# Swapping residues in a minibinder against a GHMP kinase C-terminal domain-containing protein

The target is a GHMP kinase C-terminal domain-containing protein from Cytophagales, or possibly one domain of it.

Target sequence: MKTFVESEYEIHLDDSSSDFLHFVIKGPRTNFNISMKYWPQLRKLSSKYSSKGVLIHDMISHVEELTVSDYYSLASYVADAFKGIKQVYYREELPRLIKFAETVGLNKGLGSGGVFYTLDRAKAFLSAK

Starting binder sequence: HRPSRRERRIRRRLRRRLRAVERVFERLIRRDDEREARGERSALDEADVNRFLDLIAEFMDAIDDDPEKAEKALKKLEKTVKKLEKAMRKAEQ

In silico complex, binder last:
């Protein structure tokens, strides 16, 4: 377990699985600027494991500041940055606009990811062939 | 080619207008969710909601390279959010 502490969030990485990297992101809140700090950091950290999928477990307490266009921009970034990387996003209470973000990502080439409402289904997807 | 000072001002004004329609849309969506949580029918037509989201994508795809196309999408966003507002008012009468 590796921990990366920043002023507005923490990233916890569990790289013990042979199938995927497990990222947990914790913090009191996010907005577009904060999200554009931790998403590129996640991509940088994941670059060492080109053959593994990535589980993004979002444990940030408050995401309500993200706008519709913020979701579009973040999804566009993630689709480009994680192109060719099997990526799954999980959060216990999914924001309503997350399906819009998923659609934007798929339309821009994020072809192997998904949004799931249970952690077990997300892990099963990443472990499947 | 880098954008001129005038082009940057136009984009900032368009993004400000975008934020205004987004705020209205987000408020309408929250009210519709509250209606459904208390057992009422959705006031918002799903096709109009999806059209709003598609137009956001059109705006965002165009804003950096074709601000005229982005403004056309924004005018349609303004019309679409007004249609959604009208639907909410009618449902709450």
């Amino acid at each position: 377990m590796k921990t990366f502490v920043e002023s507005e969030y923490e990233i916890h990485l569990d790289d013990s699985s042979s199938d995927f990297l497990h990222f947990v992101i914790k913090g009191p809140r996010t907005n577009f600027n904060i999200s554009m700090k931790y998403w590129p950091q996640l991509r940088k950290l994941s670059s060492k494991y080109s053959s593994k999928g990535v589980l993004i477990h979002d444990m940030i307490s408050h995401v309500e500041e993200l706008t519709v266009s913020d979701y579009y921009s973040l999804a566009s970034y993630v689709a480009d940055a994680f192109k060719g990387i099997k990526q799954v996003y999980y959060r216990e209470e999914l924001p309503r606009l997350i399906k819009f973000a998923e659609t934007v990502g798929l339309n821009k080439g994020l072809g192997s990811g998904g949004v799931f409402y249970t952690l077990d289904r997300a892990k099963a997807f990443l472990s499947a062939k | 080619h880098r954008p001129s000072r005038r082009e940057r001002r136009i984009r900032r004004r368009l993004r400000r207008r975008l934020r205004a329609v987004e705020r209205v849309f987000e408020r309408l969506i929250r009210r519709d969710d509250e209606r459904e949580a208390r057992g009422e029918r959705s006031a918002l037509d799903e096709a109009d909601v999806n059209r709003f989201l598609d137009l956001i994508a059109e705006f965002m795809d165009a804003i950096d390279d074709d601000p005229e196309k982005a403004e056309k999408a924004l005018k349609k966003l303004e019309k679409t959010v007004k249609k959604l507002e009208k639907a909410m008012r009618k449902a709450e009468q």

Every structure here is a computer model, and every effect on binding is predicted by scoring those models rather than measured.

## Step 1: A57→N

Q: The starting binder is our working design. Its A57, on helix 2, rests against the target's Y72. What happens with asparagine there?

A: The variant scores below the working design. N57 keeps Y72 and also reaches the target's F100, but a polar amide probably gives up water between these aromatic rings without gaining a hydrogen bond in return. Alanine stays.

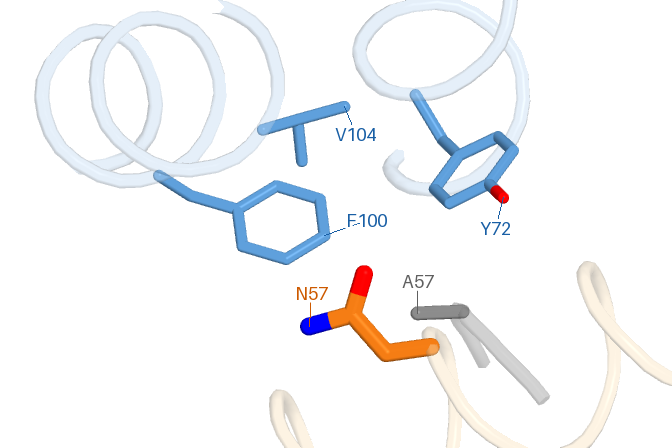
A57→N beside the target's Y72, F100 and V104, with the old side chain gray, the new one orange and target residues blue. The close-ups each come from a single predicted structure, whose polar contacts are dashed; the text counts only contacts that most of the models share.

## Step 2: M60→G

Q: Further along helix 2, the binder's M60 lies against the target's S69 and Y72. What does glycine do in its place?

A: It scores far below the working design. G60 only grazes Y72 and loses S69. Removing the side chain likely leaves a gap, and glycine also tends to loosen helices.

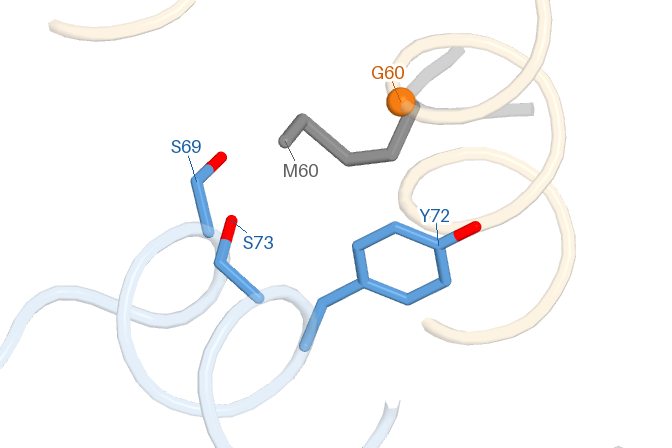
M60→G with the target's S69, Y72 and S73.

## Step 3: M60→N

Q: Suppose the binder's M60 becomes asparagine, a shorter, polar residue. How does that suit the target's S69 and Y72?

A: This swap scores below the working design. N60 hydrogen-bonds to S69 and still meets Y72, while the binder's E22 gains contact with the target's V68. The new bond apparently does not make up for methionine's reach.

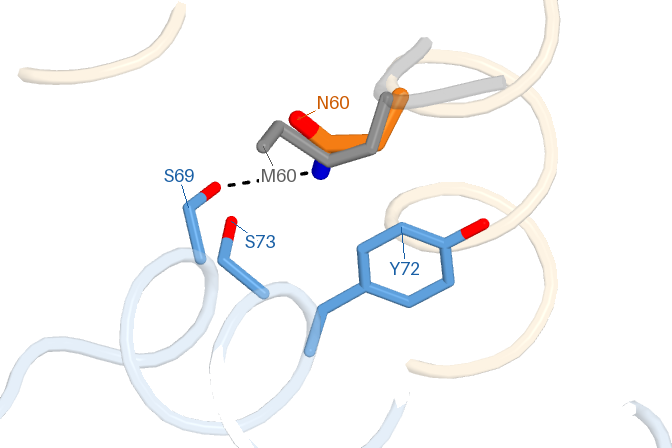
M60→N near the target's S69, Y72 and S73.

## Step 4: I56→W

Q: The binder's I56, also on helix 2, sits against the target's V68. How does the much larger tryptophan fare?

A: Tryptophan scores below isoleucine. W56 touches the target's V68, S69, Y72 and F100, but the binder shifts. Its F25 and R30 pick up the target's L97 and E65, respectively, while its E22 loses the hydrogen bonds to S69 and its A57 leaves Y72. The ring seems to make room for itself at its neighbours' expense.

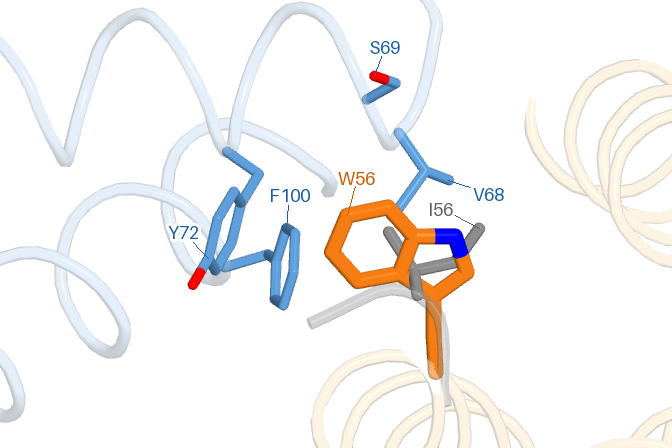
I56→W among the target's V68, S69, Y72 and F100.

## Step 5: R19→I

Q: On helix 1, the binder's R19 just brushes the target's T67. What follows if it becomes isoleucine?

A: The variant scores about level with the working design, so arginine stays. I19 makes no lasting contact with the target, which suggests that this peripheral position contributes little.

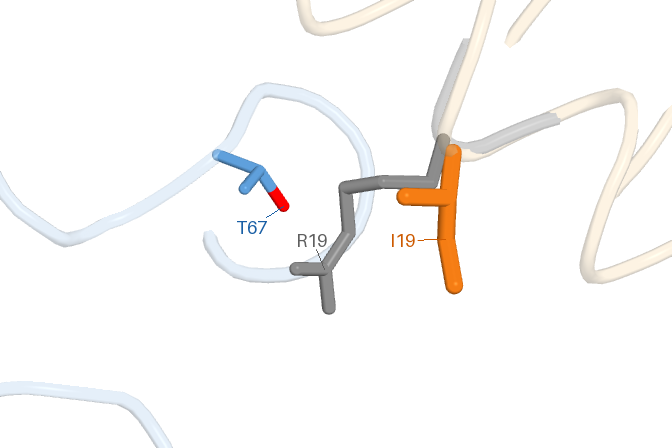
R19→I and the target's T67.

## Step 6: D33→Y

Q: The binder's D33, on helix 1, forms a salt bridge with R96 in a target loop. What about tyrosine here?

A: Tyrosine scores below aspartate. Y33 lies against R96, but the salt bridge is gone. Aromatic rings can pair well with arginine, yet this site seems to prefer a smaller, negatively charged group.

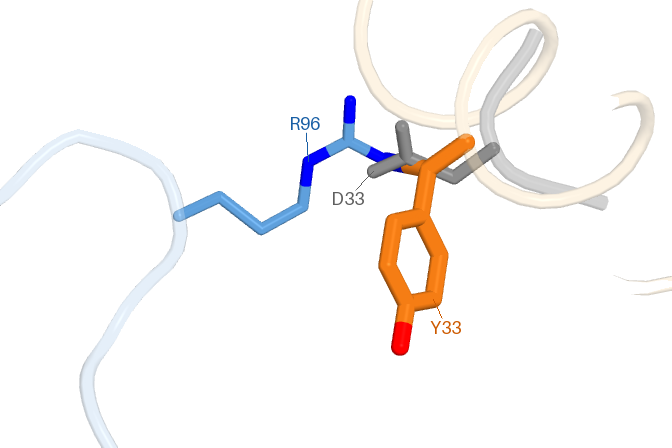
D33→Y next to the target's R96.

## Step 7: L53→I

Q: The binder's L53, on helix 2, nestles among the target's V68, L97 and F100. How does its isomer, isoleucine, compare?

A: The two score about the same, and leucine is retained. I53 meets the same target residues. The binder's E22 adds a hydrogen bond to the backbone of V68 and its A57 reaches F100, without a clear benefit. This hydrophobic patch appears to accept either shape.

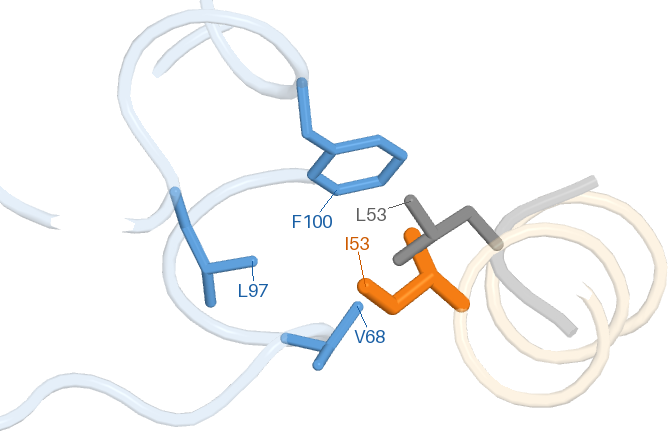
L53→I with the target's V68, L97 and F100.

## Step 8: L18→Y

Q: On helix 1, the binder's L18 makes only glancing contact with the target's S69. What does tyrosine bring?

A: A score below that of the working design. Y18 merely skims the target's V68 and S69, so the contacts offer little explanation.

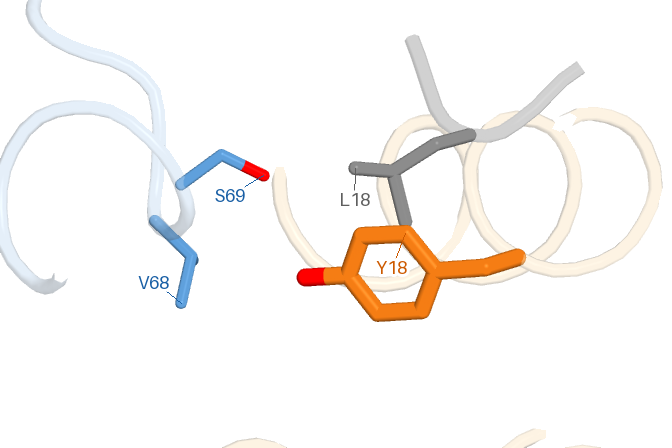
L18→Y near the target's V68 and S69.

## Step 9: E22→L

Q: The binder's E22, on helix 1, leans on the target's T67 and hydrogen-bonds to both the side chain and the backbone of S69. What happens with leucine?

A: The variant scores far below the working design, and the model cannot place it on the target with confidence. Leucine's side chain cannot form hydrogen bonds, so the swap plausibly removes an anchor that positions the binder.

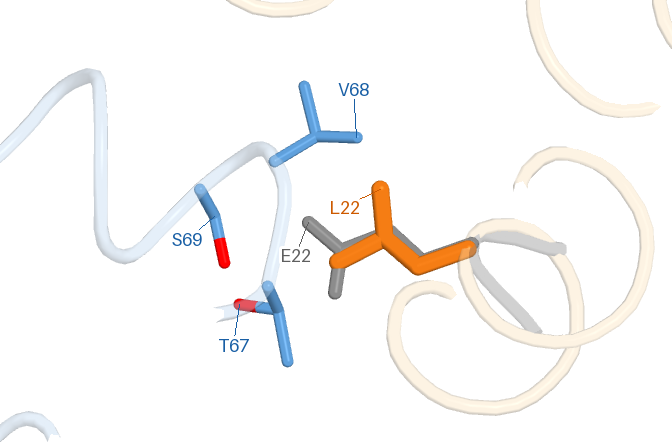
E22→L, with the variant overlaid on the earlier design's pose, beside the target's T67, V68 and S69.

## Step 10: E22→N

Q: Asparagine can form hydrogen bonds. How does it do in place of the binder's E22, opposite the target's T67 and S69?

A: It too scores far below the working design, with no reliable binding arrangement to inspect. Polarity alone seems insufficient: glutamate's length, its charge or both probably matter.

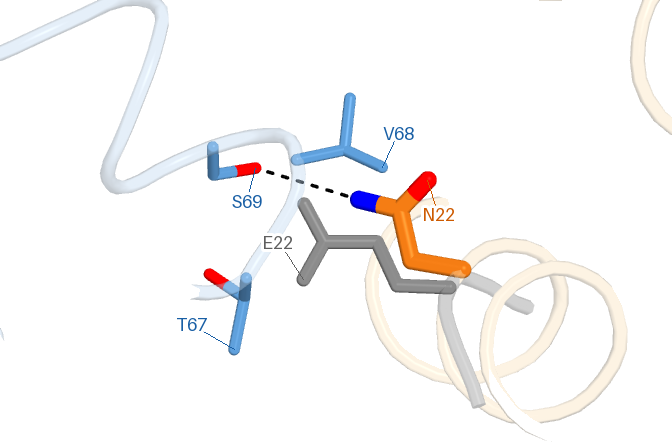
E22→N with the target's T67, V68 and S69.

## Step 11: M60→Q

Q: Return to the binder's M60, against the target's S69 and Y72. What does glutamine do there?

A: Glutamine scores roughly even with methionine, which stays. Q60 hydrogen-bonds to S69 and rests on Y72, just as asparagine does. Since asparagine scores lower with the same partners, the difference is probably length, in which glutamine resembles methionine.

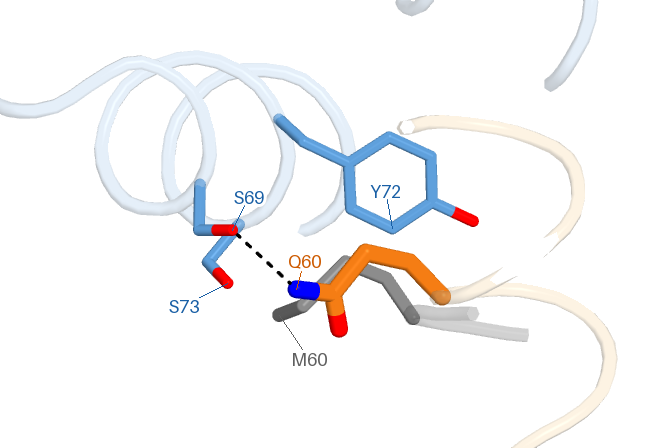
M60→Q beside the target's S69, Y72 and S73.

## Step 12: M60→K

Q: Lysine is long as well, and positively charged. How does it compare with the binder's M60 on the target's S69 and Y72?

A: Lysine scores below methionine. K60 keeps Y72 but loses S69, and its charge finds no partner. Taken together, the swaps here suggest a need for a side chain that is both long and uncharged.

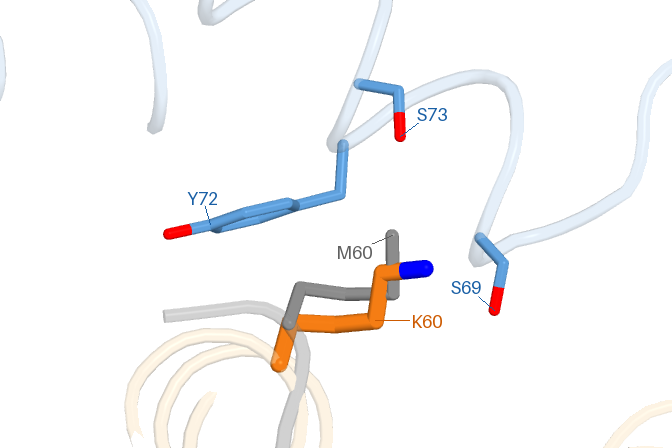
M60→K with the target's S69, Y72 and S73.

## Step 13: D61→I

Q: The binder's D61, on helix 2, hydrogen-bonds to the target's Y72 and forms a salt bridge with its K108. What is the effect of isoleucine?

A: The swap scores below the working design. I61 hardly reaches Y72, and both polar interactions disappear. The likely cost is the carboxylate, which can serve a hydroxyl and a positive charge at once.

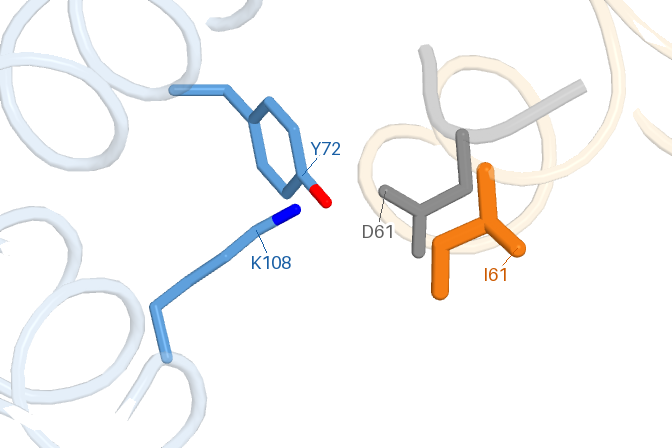
D61→I near the target's Y72 and K108.

## Step 14: L18→A

Q: The binder's L18 only grazes the target's S69. What if it shrinks to alanine?

A: Alanine scores below leucine. A18 has no stable target contact, and the binder's E22 loses its hydrogen bond to the backbone of S69. With tyrosine also scoring lower, leucine may be a good size for supporting the nearby interface indirectly.

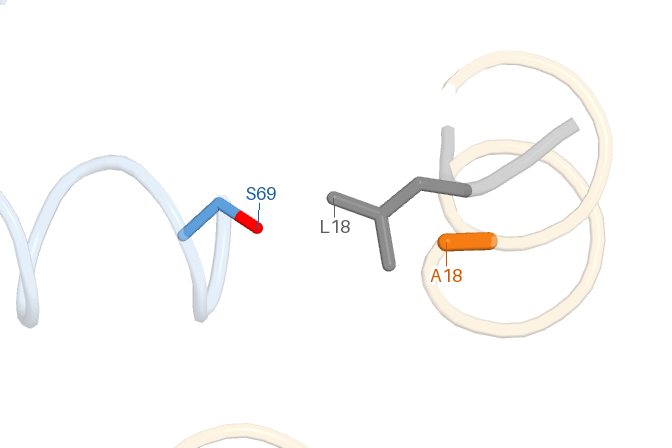
L18→A and the target's S69.

## Step 15: I56→V

Q: Valine is one carbon smaller than the binder's I56, which sits on the target's V68. How does it fare?

A: It scores above the working design and is carried forward. V56 keeps V68 and adds contact with the target's S69. Given the result with tryptophan, a compact hydrophobic side chain probably lets the helix settle more comfortably here.

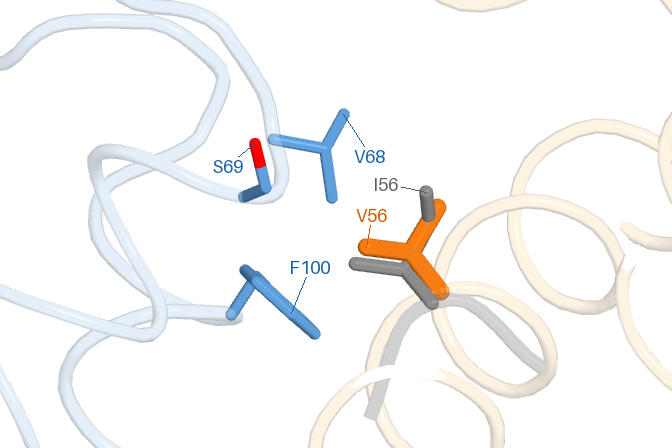
I56→V with the target's V68, S69 and F100.

## Step 16: L18→A with V56 in place

Q: The working design now carries V56, and its L18 still just brushes the target's S69. What does alanine at position 18 do in this setting?

A: The variant scores far below the working design. A18 again lacks a lasting target contact. The binder's E22 gains a hydrogen bond to the backbone of the target's V68, but V56 loses S69. Leucine may help maintain the fit around S69, though the contacts do not fully explain so large a drop.

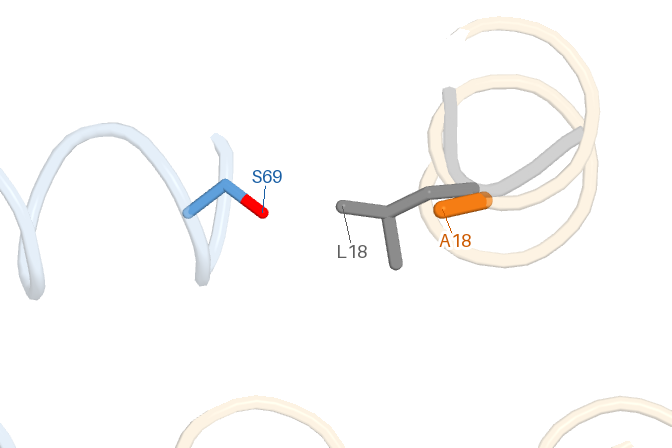
L18→A shown with the target's S69.

## Step 17: E22→N with V56 in place

Q: In the working design, the binder's E22 hydrogen-bonds to the side chain and backbone of the target's S69. How does asparagine do now?

A: Asparagine scores below glutamate, which stays. N22 only skims the target's V68 and S69. The binder's E26 now touches V68 and hydrogen-bonds to its backbone, but V56 and M60 lose S69, and A57 loses Y72. These losses on helix 2 suggest that E22 helps seat both helices.

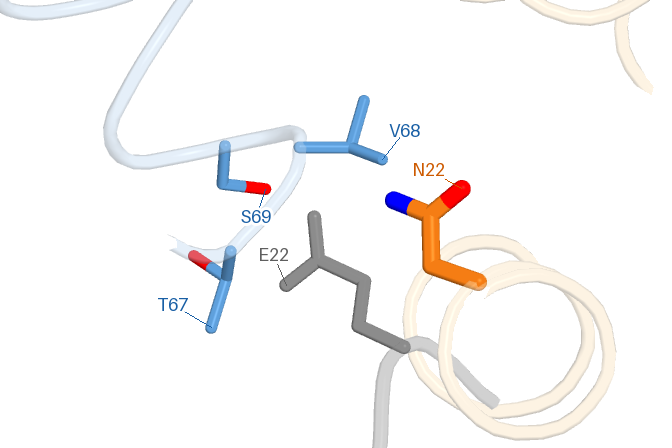
E22→N beside the target's T67, V68 and S69.

## Step 18: E26→L

Q: The binder's E26, on helix 1, rests on the target's T67, close to the similarly charged E65 in the same loop. What happens with leucine?

A: Leucine scores above glutamate and joins V56 in the working design. L26 lies against both E65 and T67. The swap likely relieves repulsion between negative charges while preserving contact with the loop.

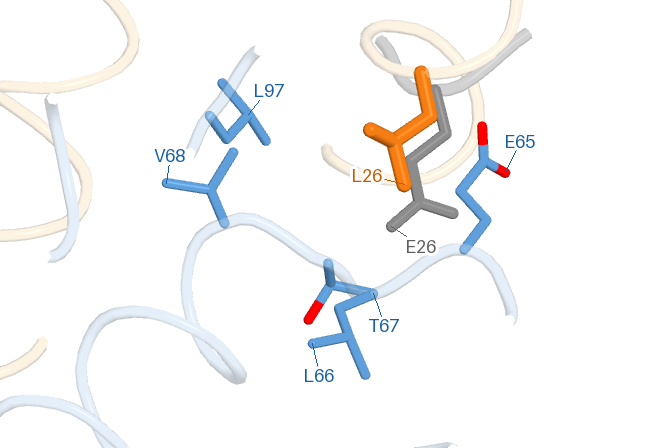
E26→L with the target's E65, L66, T67, V68 and L97.

## Step 19: D33→E

Q: The binder's D33 still forms its salt bridge with the target's R96. What does glutamate, with the same charge and one more carbon, do?

A: It scores on a par with the working design, so aspartate remains. E33 only brushes R96, meaning that a tight salt bridge appears dispensable. Tyrosine's lower score may instead reflect its bulk or the loss of a negative charge near R96.

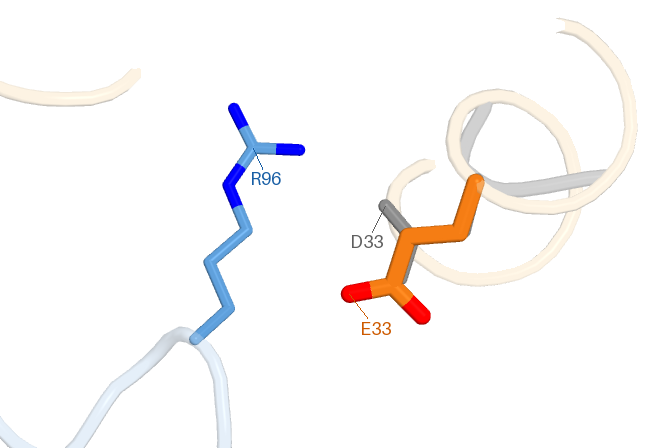
D33→E next to the target's R96.

## The resulting design

The best design combines I56→V and E26→L. It scores far above the starting binder, and its interface is predicted with confidence.

Final binder sequence: HRPSRRERRIRRRLRRRLRAVERVFLRLIRRDDEREARGERSALDEADVNRFLDLVAEFMDAIDDDPEKAEKALKKLEKTVKKLEKAMRKAEQ

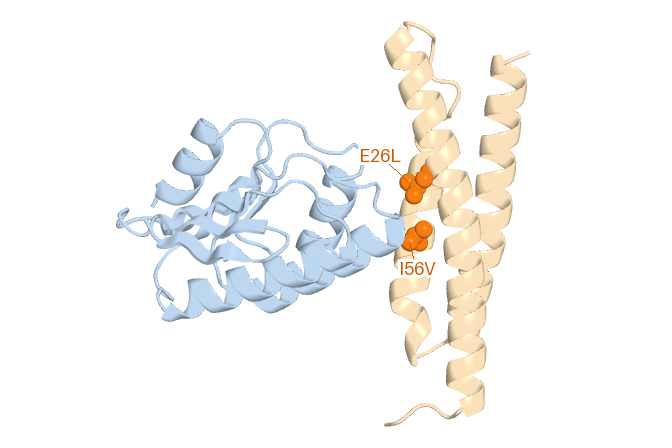
The whole final complex, with the target pale blue, the binder pale orange and the side chains that differ from the start as orange spheres.

## What this target wants from a binder

The predictions favor a hydrophobic centre around the target's V68, L97 and F100. Leucine or isoleucine suits binder position 53, compact valine suits 56, and alanine is preferred to asparagine at 57. Position 60 calls for a long, uncharged side chain, methionine or glutamine, against the target's S69 and Y72. The binder's F25 and F52 also contact V68 in the final model, and its I29 contacts R96, but these positions remain untested.

Around that centre, the predictions favor glutamate at binder position 22 for hydrogen bonds to the target's S69, aspartate at 61 for Y72 and K108, and either acidic residue at 33 near R96. The target's E65 is better faced by leucine than by glutamate at binder position 26, and it forms a salt bridge with the binder's R30 in the final model. Leucine is worth keeping at 18 despite its faint contact, whereas 19 tolerates a swap to isoleucine.

For predicted binding, avoid replacing the binder's E22 or D61, crowding position 56, shortening or charging position 60, and placing a negative charge at 26 beside the target's E65. An added contact is no guarantee of a higher score, so judge each swap by what happens to its neighbours as well.